# Antibody mutations against a DUF4250 domain-containing protein

The target is a DUF4250 domain-containing protein from Gammaproteobacteria. Its site for this antibody Fv joins two largely helical stretches with neighbouring loop and strand residues.

Target sequence: MELEHPEHLNPFILLGIVNEKLRLTCNSLDQLADEMDMSKQEIESQLHKIRFHYQPLNNQFVQD

Starting design: VH: QVQLVQSGAEVKKPGSSVKVSCKASGYTSNKTTVHWVRQAPGQGLEWMGEIILFLGRIDYNQRFKGRVTITADESTSTAYMELSSLRSEDTAVYYCARTQYSLNDDIEIWGQGTLVTVSS VL: DIVMTQTPLSLSVTPGQPASISCRSSQSVQLNGGTAQLHWYLQKPGQSPQLLIYEASKRASGVPDRFSGSGSGTDFTLKISRVEAEDVGVYYCMQSHTTPTTFGQGTKLEIK

The predicted pose of the binder on its target:
């Protein structure tokens, strides 16, 4: 389920949304950023607050 | 408005343990991180660890070599930090701080501090 | 551990004059060429620390615009354009890039 203002989401909700999209429809962090209309840096910095980082091998954000 | 109220000052003997509580009053959610930071008299700030409540994730400063245990009781909106095998060097004010996340509006609130004095 | 080094450690300022505090990290605290995980705190006398600046340059809610932060990578600066009496206290930088989270030694700001 997509939200109208993804930039207003807290990091915990954002984590669920981005990992679902990366699992189902987006093949990379670049494609995810385009789909969400957020920069990669924005996505990465928000999820870093909860100690998650992007792992290219499995195309998912994972715990540090 | 959320406030953090910590337990009162304690005097402890070397070798014992202390458990400091940090209770959030007002509206709270588990989408938050609670940090523990201490300050020895006349000294700077030292991070001890954090708990990310929603994830149940805890990270410790390895400087304390397993002497710190951080827990939380969500039913009472209270976080705890226990420091064991106390030494005189552990005399400090212990703070809790809570970060409430929003994508563009993080709010951080600090408790009032708890003085722990370790003396023979 | 990432070491945070502040300069100066003590600063005495005439009211209305600017102040500048430097913080240097032993390694980069910047995420993927993007957001710096570098924050500034003020501890006023007898009080708990309070967040002033987060992510190098973003002011926390309620912080006056005379406070500004800048820098990237390993070199960061906090500036106060016009120091006021209420700005007295100890300023700390802190990095949240890598655990353990670490603070600088502090810079004590006093009014002349």
């Amino acid at each position: 389920m997509e939200l109208e203002h993804p930039e207003h989401l807290n990091p915990f909700i954002l984590l669920g949304i981005v990992n679902e999209k990366l699992r189902l429809t987006c093949n990379s962090l670049d494609q995810l950023a385009d789909e969400m209309d957020m920069s990669k840096q924005e996505i990465e910095s928000q999820l870093h607050k909860i100690r998650f980082h992007y792992q290219p091998l499995n195309n998912q954000f994972v715990q540090d | 408005q959320v406030q953090l109220v910590q337990s009162g000052a304690e005097v402890k003997k070397p070798g014992s343990s202390v458990k400091v509580s940090c209770k959030a009053s007002g509206y709270t959610s588990n989408k938050t991180t609670v940090h523990w930071v201490r300050q020895a008299p006349g000294q700077g700030l030292e991070w001890m660890g954090e708990i990310i409540l929603f994830l149940g994730r805890i990270d410790y400063n390895q400087r304390f070599k397993g002497r710190v245990t951080i827990t939380a009781d969500e039913s009472t909106s209270t976080a705890y930090m226990e420091l064991s095998s106390l030494r005189s060097e552990d005399t400090a004010v212990y703070y809790c701080a809570r970060t409430q996340y929003s994508l563009n509006d993080d709010i951080e609130i600090w408790g009032q501090g708890t003085l722990v004095t370790v003396s023979s | 551990d990432i070491v945070m080094t502040q300069t100066p450690l003590s600063l005495s300022v005439t009211p209305g004059q600017p102040a500048s505090i430097s913080c240097r990290s032993s390694q980069s605290v910047q995420l993927n060429g993007g957001t710096a995980q570098l924050h500034w705190y003020l501890q006023k006398p007898g009080q708990s620390p309070q967040l002033l600046i987060y992510e190098a340059s973003k002011r926390a809610s309620g912080v006056p615009d005379r406070f500004s932060g800048s820098g990237s990578g390993t070199d960061f600066t906090l500036k106060i354009s016009r120091v006021e009496a209420e700005d007295v206290g100890v300023y700390y930088c802190m990095q949240s890039h890598t655990t353990p989270t670490t603070f600088g030694q502090g810079t004590k700001l006093e009014i002349k």

Numbering is sequential along each chain rather than by an antibody scheme. Nothing here is assayed: structures and effects on binding are all model predictions.

At the start, the heavy chain lies against target L9, P11, F12 and K49 through F52. The light chain meets target E44, S45, H48 and R51. Each design is compared with the working design, the best one so far.

## Heavy I52A

What happens when this CDR-H2 isoleucine shrinks to alanine?

Prediction: The mutation is strongly damaging, and the start remains the working design.

Heavy I52 rests against target F12, I50 and R51, linking both stretches of the site. Alanine's single methyl group probably cannot fill that space. The variant cannot be placed reliably on the target, so this explanation is inferred from the old contacts.

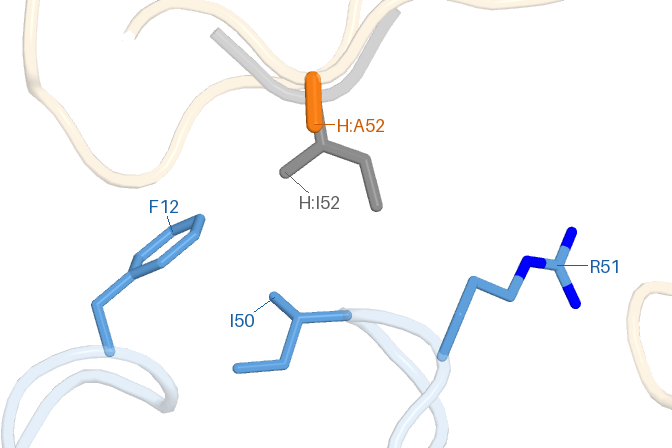
Heavy I52A is overlaid on the earlier pose near target F12, I50 and R51, with the old side chain gray, the new one orange and the target residues blue. In every panel, a dashed line is a polar contact in that particular model; only those that persist from model to model count as bonds in the text.

## Heavy K31V

Does it matter if a long, charged CDR-H1 residue becomes short and nonpolar?

Prediction: Valine is tolerated, with no clear gain, so lysine stays.

Both residues contact target F12, and valine also meets target N10. Elsewhere, heavy L55 loses target F52 and heavy Y101 loses target F12. These shifts may offset one another, and the lysine's charge appears dispensable.

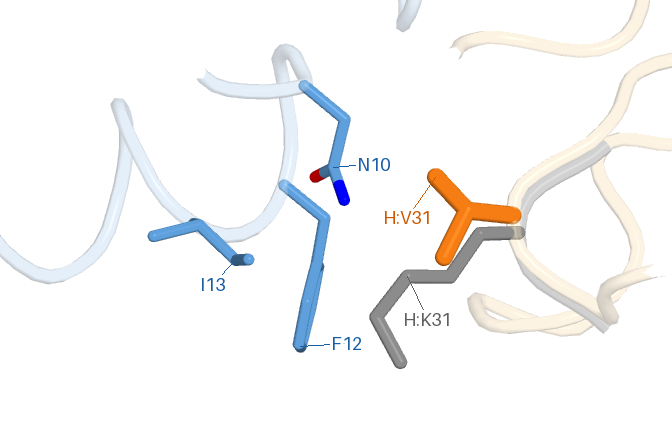
Heavy K31V is shown with target N10, F12 and I13.

## Heavy L103D

How does CDR-H3 respond to an acid in place of leucine?

Prediction: The modelled interaction gets stronger, and heavy L103D enters the working design.

Leucine lies against target L9 and shares a backbone-to-backbone hydrogen bond with it. Aspartate trades both contacts for a hydrogen bond to the backbone of target N10. Carboxylates readily accept bonds from backbone NH groups, which may explain why this target loop suits a short polar partner.

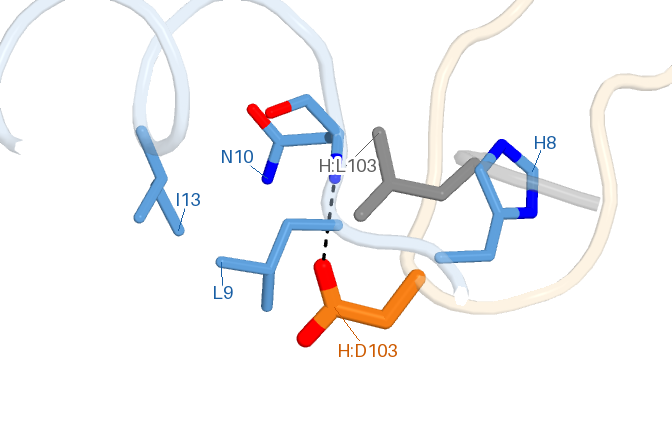
Heavy L103D appears beside target H8, L9, N10 and I13, with the old binder overlaid on the new pose.

## Heavy S102H / light H97Y

What comes of enlarging one residue in each chain's third CDR?

Prediction: The pair is tolerated but brings no advantage, and neither mutation is kept.

Heavy 102 only grazes target H8 and N10 as either residue, although heavy N104 gains a hydrogen bond to target H8. Light 97 bonds to target H48 through its own backbone, a contact that survives the change of side chain.

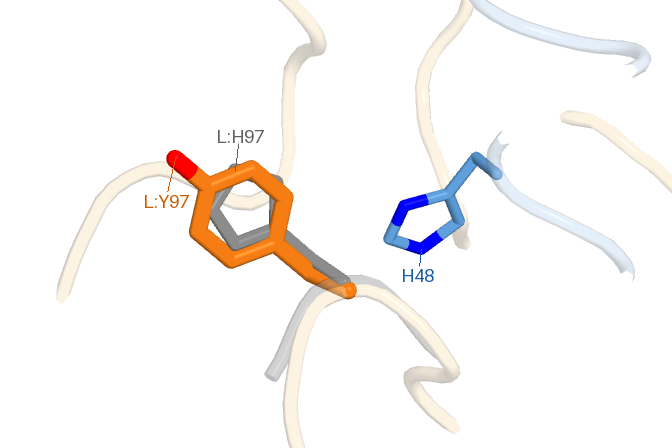
Light H97Y is shown next to target H48.

## Heavy T33A/Y101R/D106P

Suppose CDR-H1 takes an alanine while CDR-H3 takes arginine and proline: what follows?

Prediction: The modelled interaction gets much weaker, and all three are discarded.

Heavy T33 hardly reaches the target. Heavy Y101, however, contacts target P11, F12, K49 and I50 and bonds to the K49 backbone, while heavy D106 forms a salt bridge with that lysine. Removing the acid and adding a positive charge nearby is plausibly unfavorable, and proline may distort the loop. No dependable pose emerges, and the blame cannot be divided.

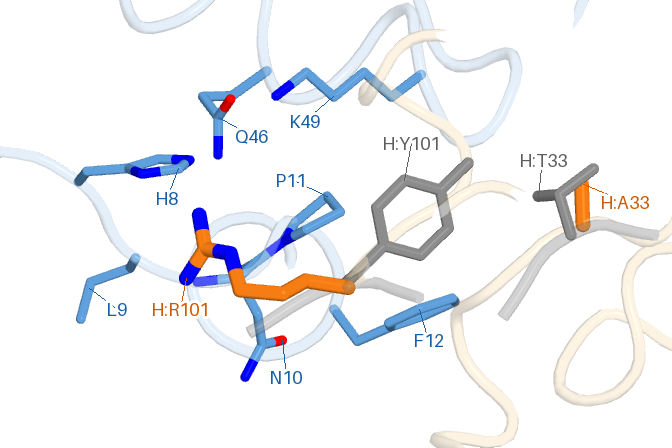
Heavy T33A/Y101R is overlaid on the earlier pose near target P11, F12 and K49.

## Heavy T32Y/Y101E / light S96W

What if two positions gain aromatic rings while another trades its ring for an acid?

Prediction: This combination is damaging, so the working design stands.

Heavy E101 gives up the tyrosine's broad contacts and merely brushes target N10, while heavy I52 loses target I50. Heavy 32 remains peripheral. Light W96 lies against target R51 and adds a bond to the target H48 backbone, and heavy K31 gains target N10 and I13. Losing heavy Y101 probably outweighs these gains, though it is not tested alone.

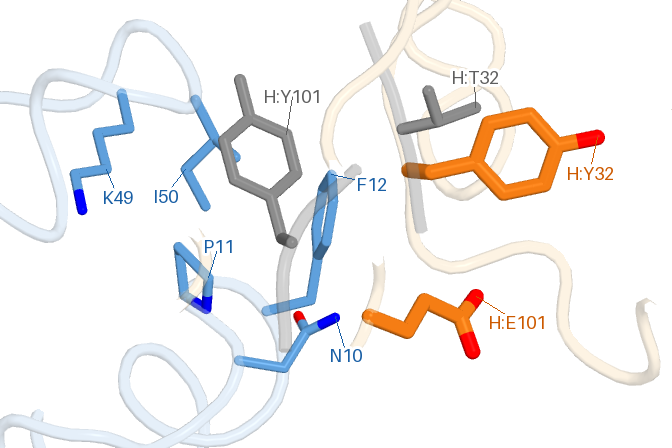
Heavy T32Y/Y101E is drawn with target N10, P11, F12, K49 and I50.

## Heavy E50D/D59Y

How do a shorter acid and a new tyrosine fare in CDR-H2?

Prediction: They are tolerated, leaving the modelled interaction about level, and are not carried forward.

Heavy D50 preserves the salt bridge to target R51, suggesting that either acid can serve. That arginine gains contact with heavy Y59 and a hydrogen bond from light T99, but loses heavy R57 and light S96. It seems to exchange partners without net benefit.

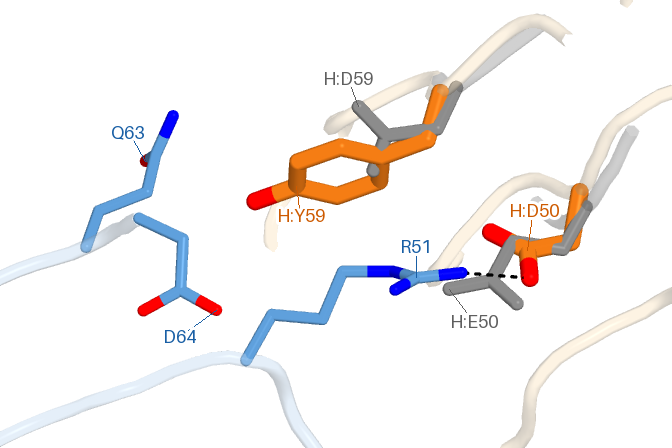
Heavy E50D/D59Y is shown with target R51, Q63 and D64.

## Heavy K31Y/L55F

What is the effect of adding a ring to both CDR-H1 and CDR-H2?

Prediction: The pair is advantageous, and both mutations join the working design.

Heavy Y31 keeps target F12 and adds N10. Heavy F55 keeps target F12 and F52 and adds I50, which heavy Y101 releases. Heavy R57 moves from target R51 to Q63. The broad rings plausibly cover the hydrophobic patch around target F12 more fully, but neither can be credited separately.

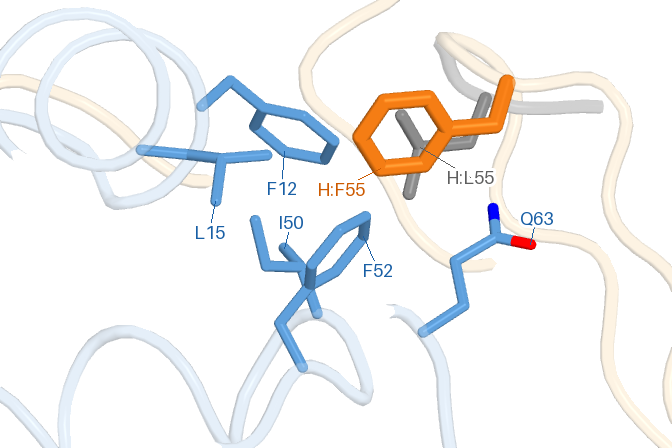
Heavy L55F is shown among target F12, L15, I50, F52 and Q63.

## Heavy T32A/N104D / light Q37F

Where do two small heavy-chain changes and a CDR-L1 phenylalanine lead?

Prediction: Together they make the modelled interaction stronger, and all three are kept.

Light F37 extends the glutamine's contact with target H48 to S45, about one helical turn away. Heavy 32 and 104 remain at the fringe. Light E55 gains a salt bridge to target K49, heavy Y31 reaches target I13, and light T35 switches from packing to hydrogen bonding with target S45. Hydrogen bonds from heavy Y101 to target K49 and from light N32 to target E44 disappear. A ring lying along the helix is a reasonable explanation, although the heavy mutations may contribute indirectly.

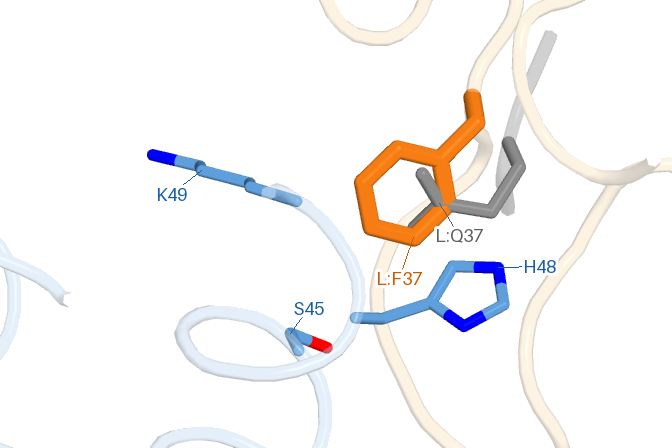
Light Q37F appears beside target S45, H48 and K49.

## Heavy Y31I/F54L

What happens when two aromatic residues become branched and aliphatic?

Prediction: The exchange is severely damaging, and both rings stay.

Both replacements still touch target F12, but heavy 31 loses target I13. Light H97 loses its side-chain contacts with target H48, while heavy Y101 regains target I50. These modest shifts do not fully explain so large a drop. Target F12 may favor aromatic neighbours; since valine is tolerated in place of lysine at heavy 31, heavy F54L deserves suspicion, without proof.

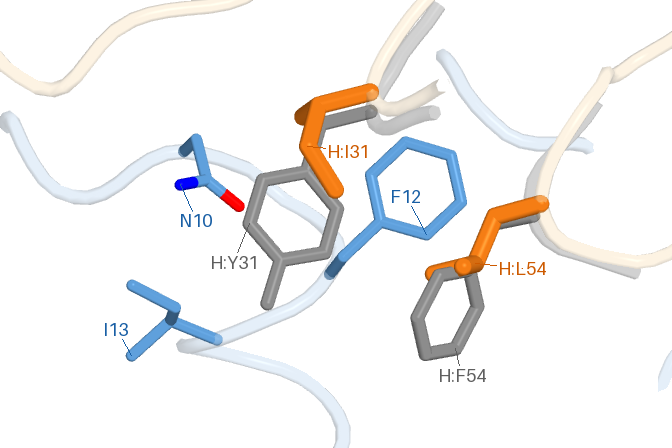
Heavy Y31I/F54L is drawn with target N10, F12 and I13.

## Light H97Y

What does this CDR-L3 tyrosine do on its own?

Prediction: It is tolerated, with essentially no change, and histidine is retained.

Tyrosine keeps the backbone hydrogen bond and the packing with target H48, losing only histidine's side-chain hydrogen bond. That bond apparently adds little, or the larger ring makes up for it.

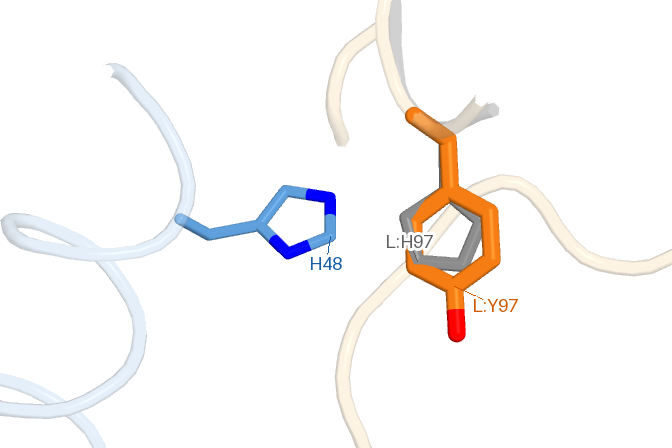
The single mutation light H97Y is shown against target H48.

## Heavy E50Q / light L31W

How does the interface take an amide for an acid, together with tryptophan for leucine?

Prediction: The modelled interaction gets weaker, so neither is adopted.

Heavy Q50 cannot form the salt bridge and scarcely meets target R51. Light W31 covers the same target E44, S45 and H48 as leucine. Light H97 loses its side-chain hold on target H48, and new contacts elsewhere with target K49 and R51 do not make up the difference. The missing charge is the likelier cause, consistent with aspartate being tolerated at heavy 50, but tryptophan's bulk may also cost something.

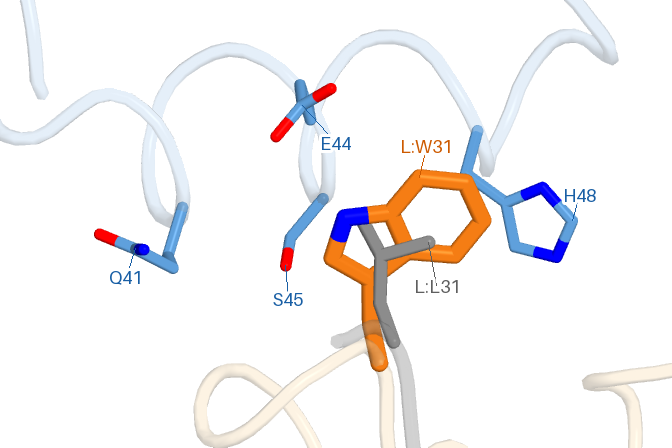
Light L31W is shown alongside target Q41, E44, S45 and H48.

## Light S96Y

What does replacing a small CDR-L3 serine with tyrosine do?

Prediction: The mutation is tolerated, without improving on the working design, and serine stays.

Tyrosine keeps the backbone bond to target R51, adds bonds to target H48 and K49, and lies against K49 and R51. Several contacts return elsewhere, but others go, including the salt bridge from light E55 to target K49. Extra contacts at one position need not improve the whole interface.

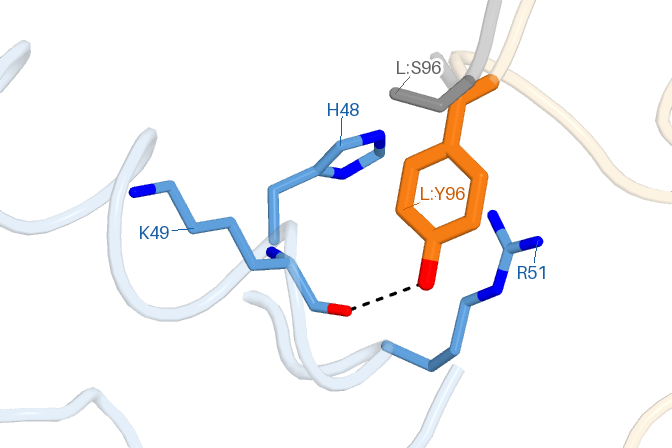
Light S96Y appears with target H48, K49 and R51.

## Heavy Y101R/D104S

What if CDR-H3 gains an arginine and gives up an aspartate?

Prediction: The result is strongly damaging, and the pair is set aside.

Heavy Y101 contacts target P11, F12 and K49, whereas arginine finds no stable partner. Heavy 104 stays marginal. Heavy D103 loses its bond to target N10 and heavy D106 loses its salt bridge, while other contacts form around target K49, suggesting a rearranged loop. Every design replacing heavy Y101 fares worse, which implicates the tyrosine even though each carries other mutations.

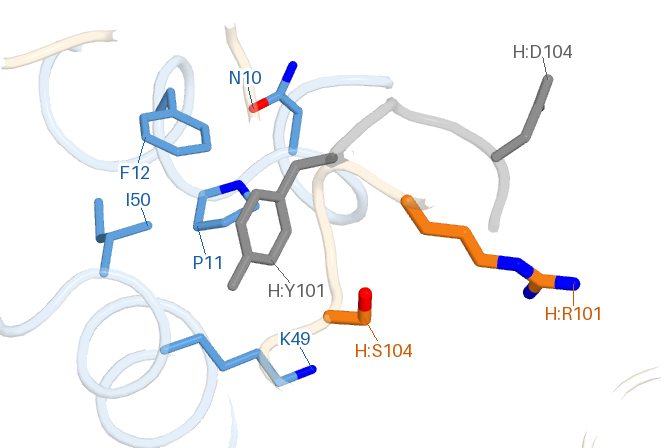
Heavy Y101R/D104S is drawn near target N10, P11, F12, K49 and I50.

## Light T35V

Does swapping a CDR-L1 hydroxyl for a methyl group matter?

Prediction: The modelled interaction holds steady, and the working design keeps threonine.

Threonine bonds to target S45 through both backbone and side chain. Valine, similar in shape, preserves the backbone bond and substitutes packing for the other, apparently an even trade.

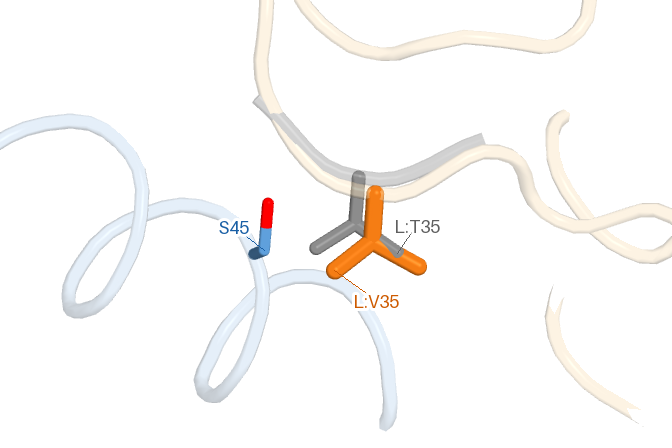
Light T35V is shown beside target S45.

## Heavy Y31L/D103L

How does leucine fare at both of these positions?

Prediction: The pair is damaging, and the working design is unchanged.

Heavy L31 holds target F12 but loses I13. Heavy L103 loses the bond to the target N10 backbone and only skims H8. This agrees with the earlier single mutation favoring aspartate at heavy 103, although the lost ring may share responsibility.

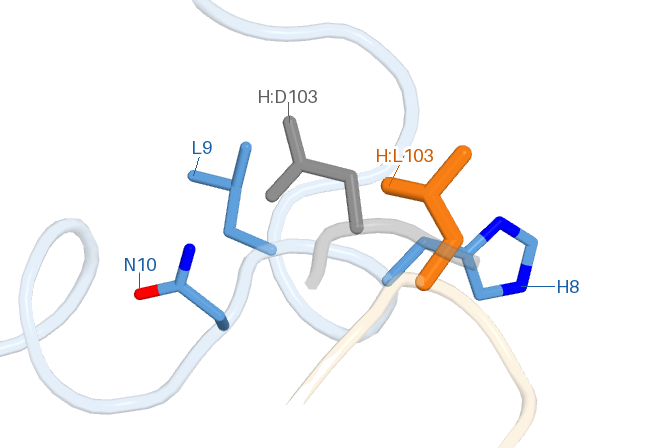
Heavy D103L appears with target H8, L9 and N10.

## What this target wants from a binder

The best design carries heavy K31Y/T32A/L55F/L103D/N104D and light Q37F. Its modelled interaction is much stronger than that of the start, and its interface is predicted with confidence.

Final design: VH: QVQLVQSGAEVKKPGSSVKVSCKASGYTSNYATVHWVRQAPGQGLEWMGEIILFFGRIDYNQRFKGRVTITADESTSTAYMELSSLRSEDTAVYYCARTQYSDDDDIEIWGQGTLVTVSS VL: DIVMTQTPLSLSVTPGQPASISCRSSQSVQLNGGTAFLHWYLQKPGQSPQLLIYEASKRASGVPDRFSGSGSGTDFTLKISRVEAEDVGVYYCMQSHTTPTTFGQGTKLEIK

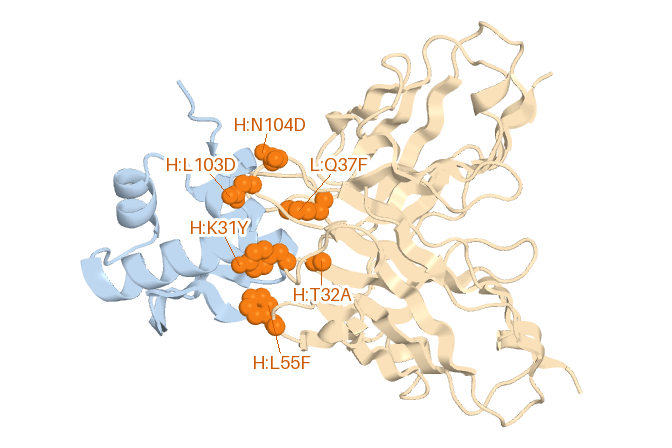
The whole final complex shows the target in pale blue, the binder in pale orange and the side chains that differ from the start as orange spheres.

The predictions favor a hydrophobic, largely aromatic cover around target F12, supplied by heavy Y31, I52, F54, F55 and Y101. Only heavy I52 among these is replaced alone; support for the rings comes from combined mutations.

They also favor acids beside that patch: heavy D103 at the target N10 backbone, an acid at heavy 50 for target R51, and heavy D106 and light E55 for target K49. Along target S45 and H48, the favored design places nonpolar light L31 and F37. Light 35, 96 and 97 bond through their backbones and accept some side-chain variety.

The changes to avoid, on these predictions, are shrinking heavy I52 to alanine, putting a charge at heavy 101, removing the rings at heavy 31 and 54 together, returning heavy 103 to leucine and, probably, neutralizing heavy 50.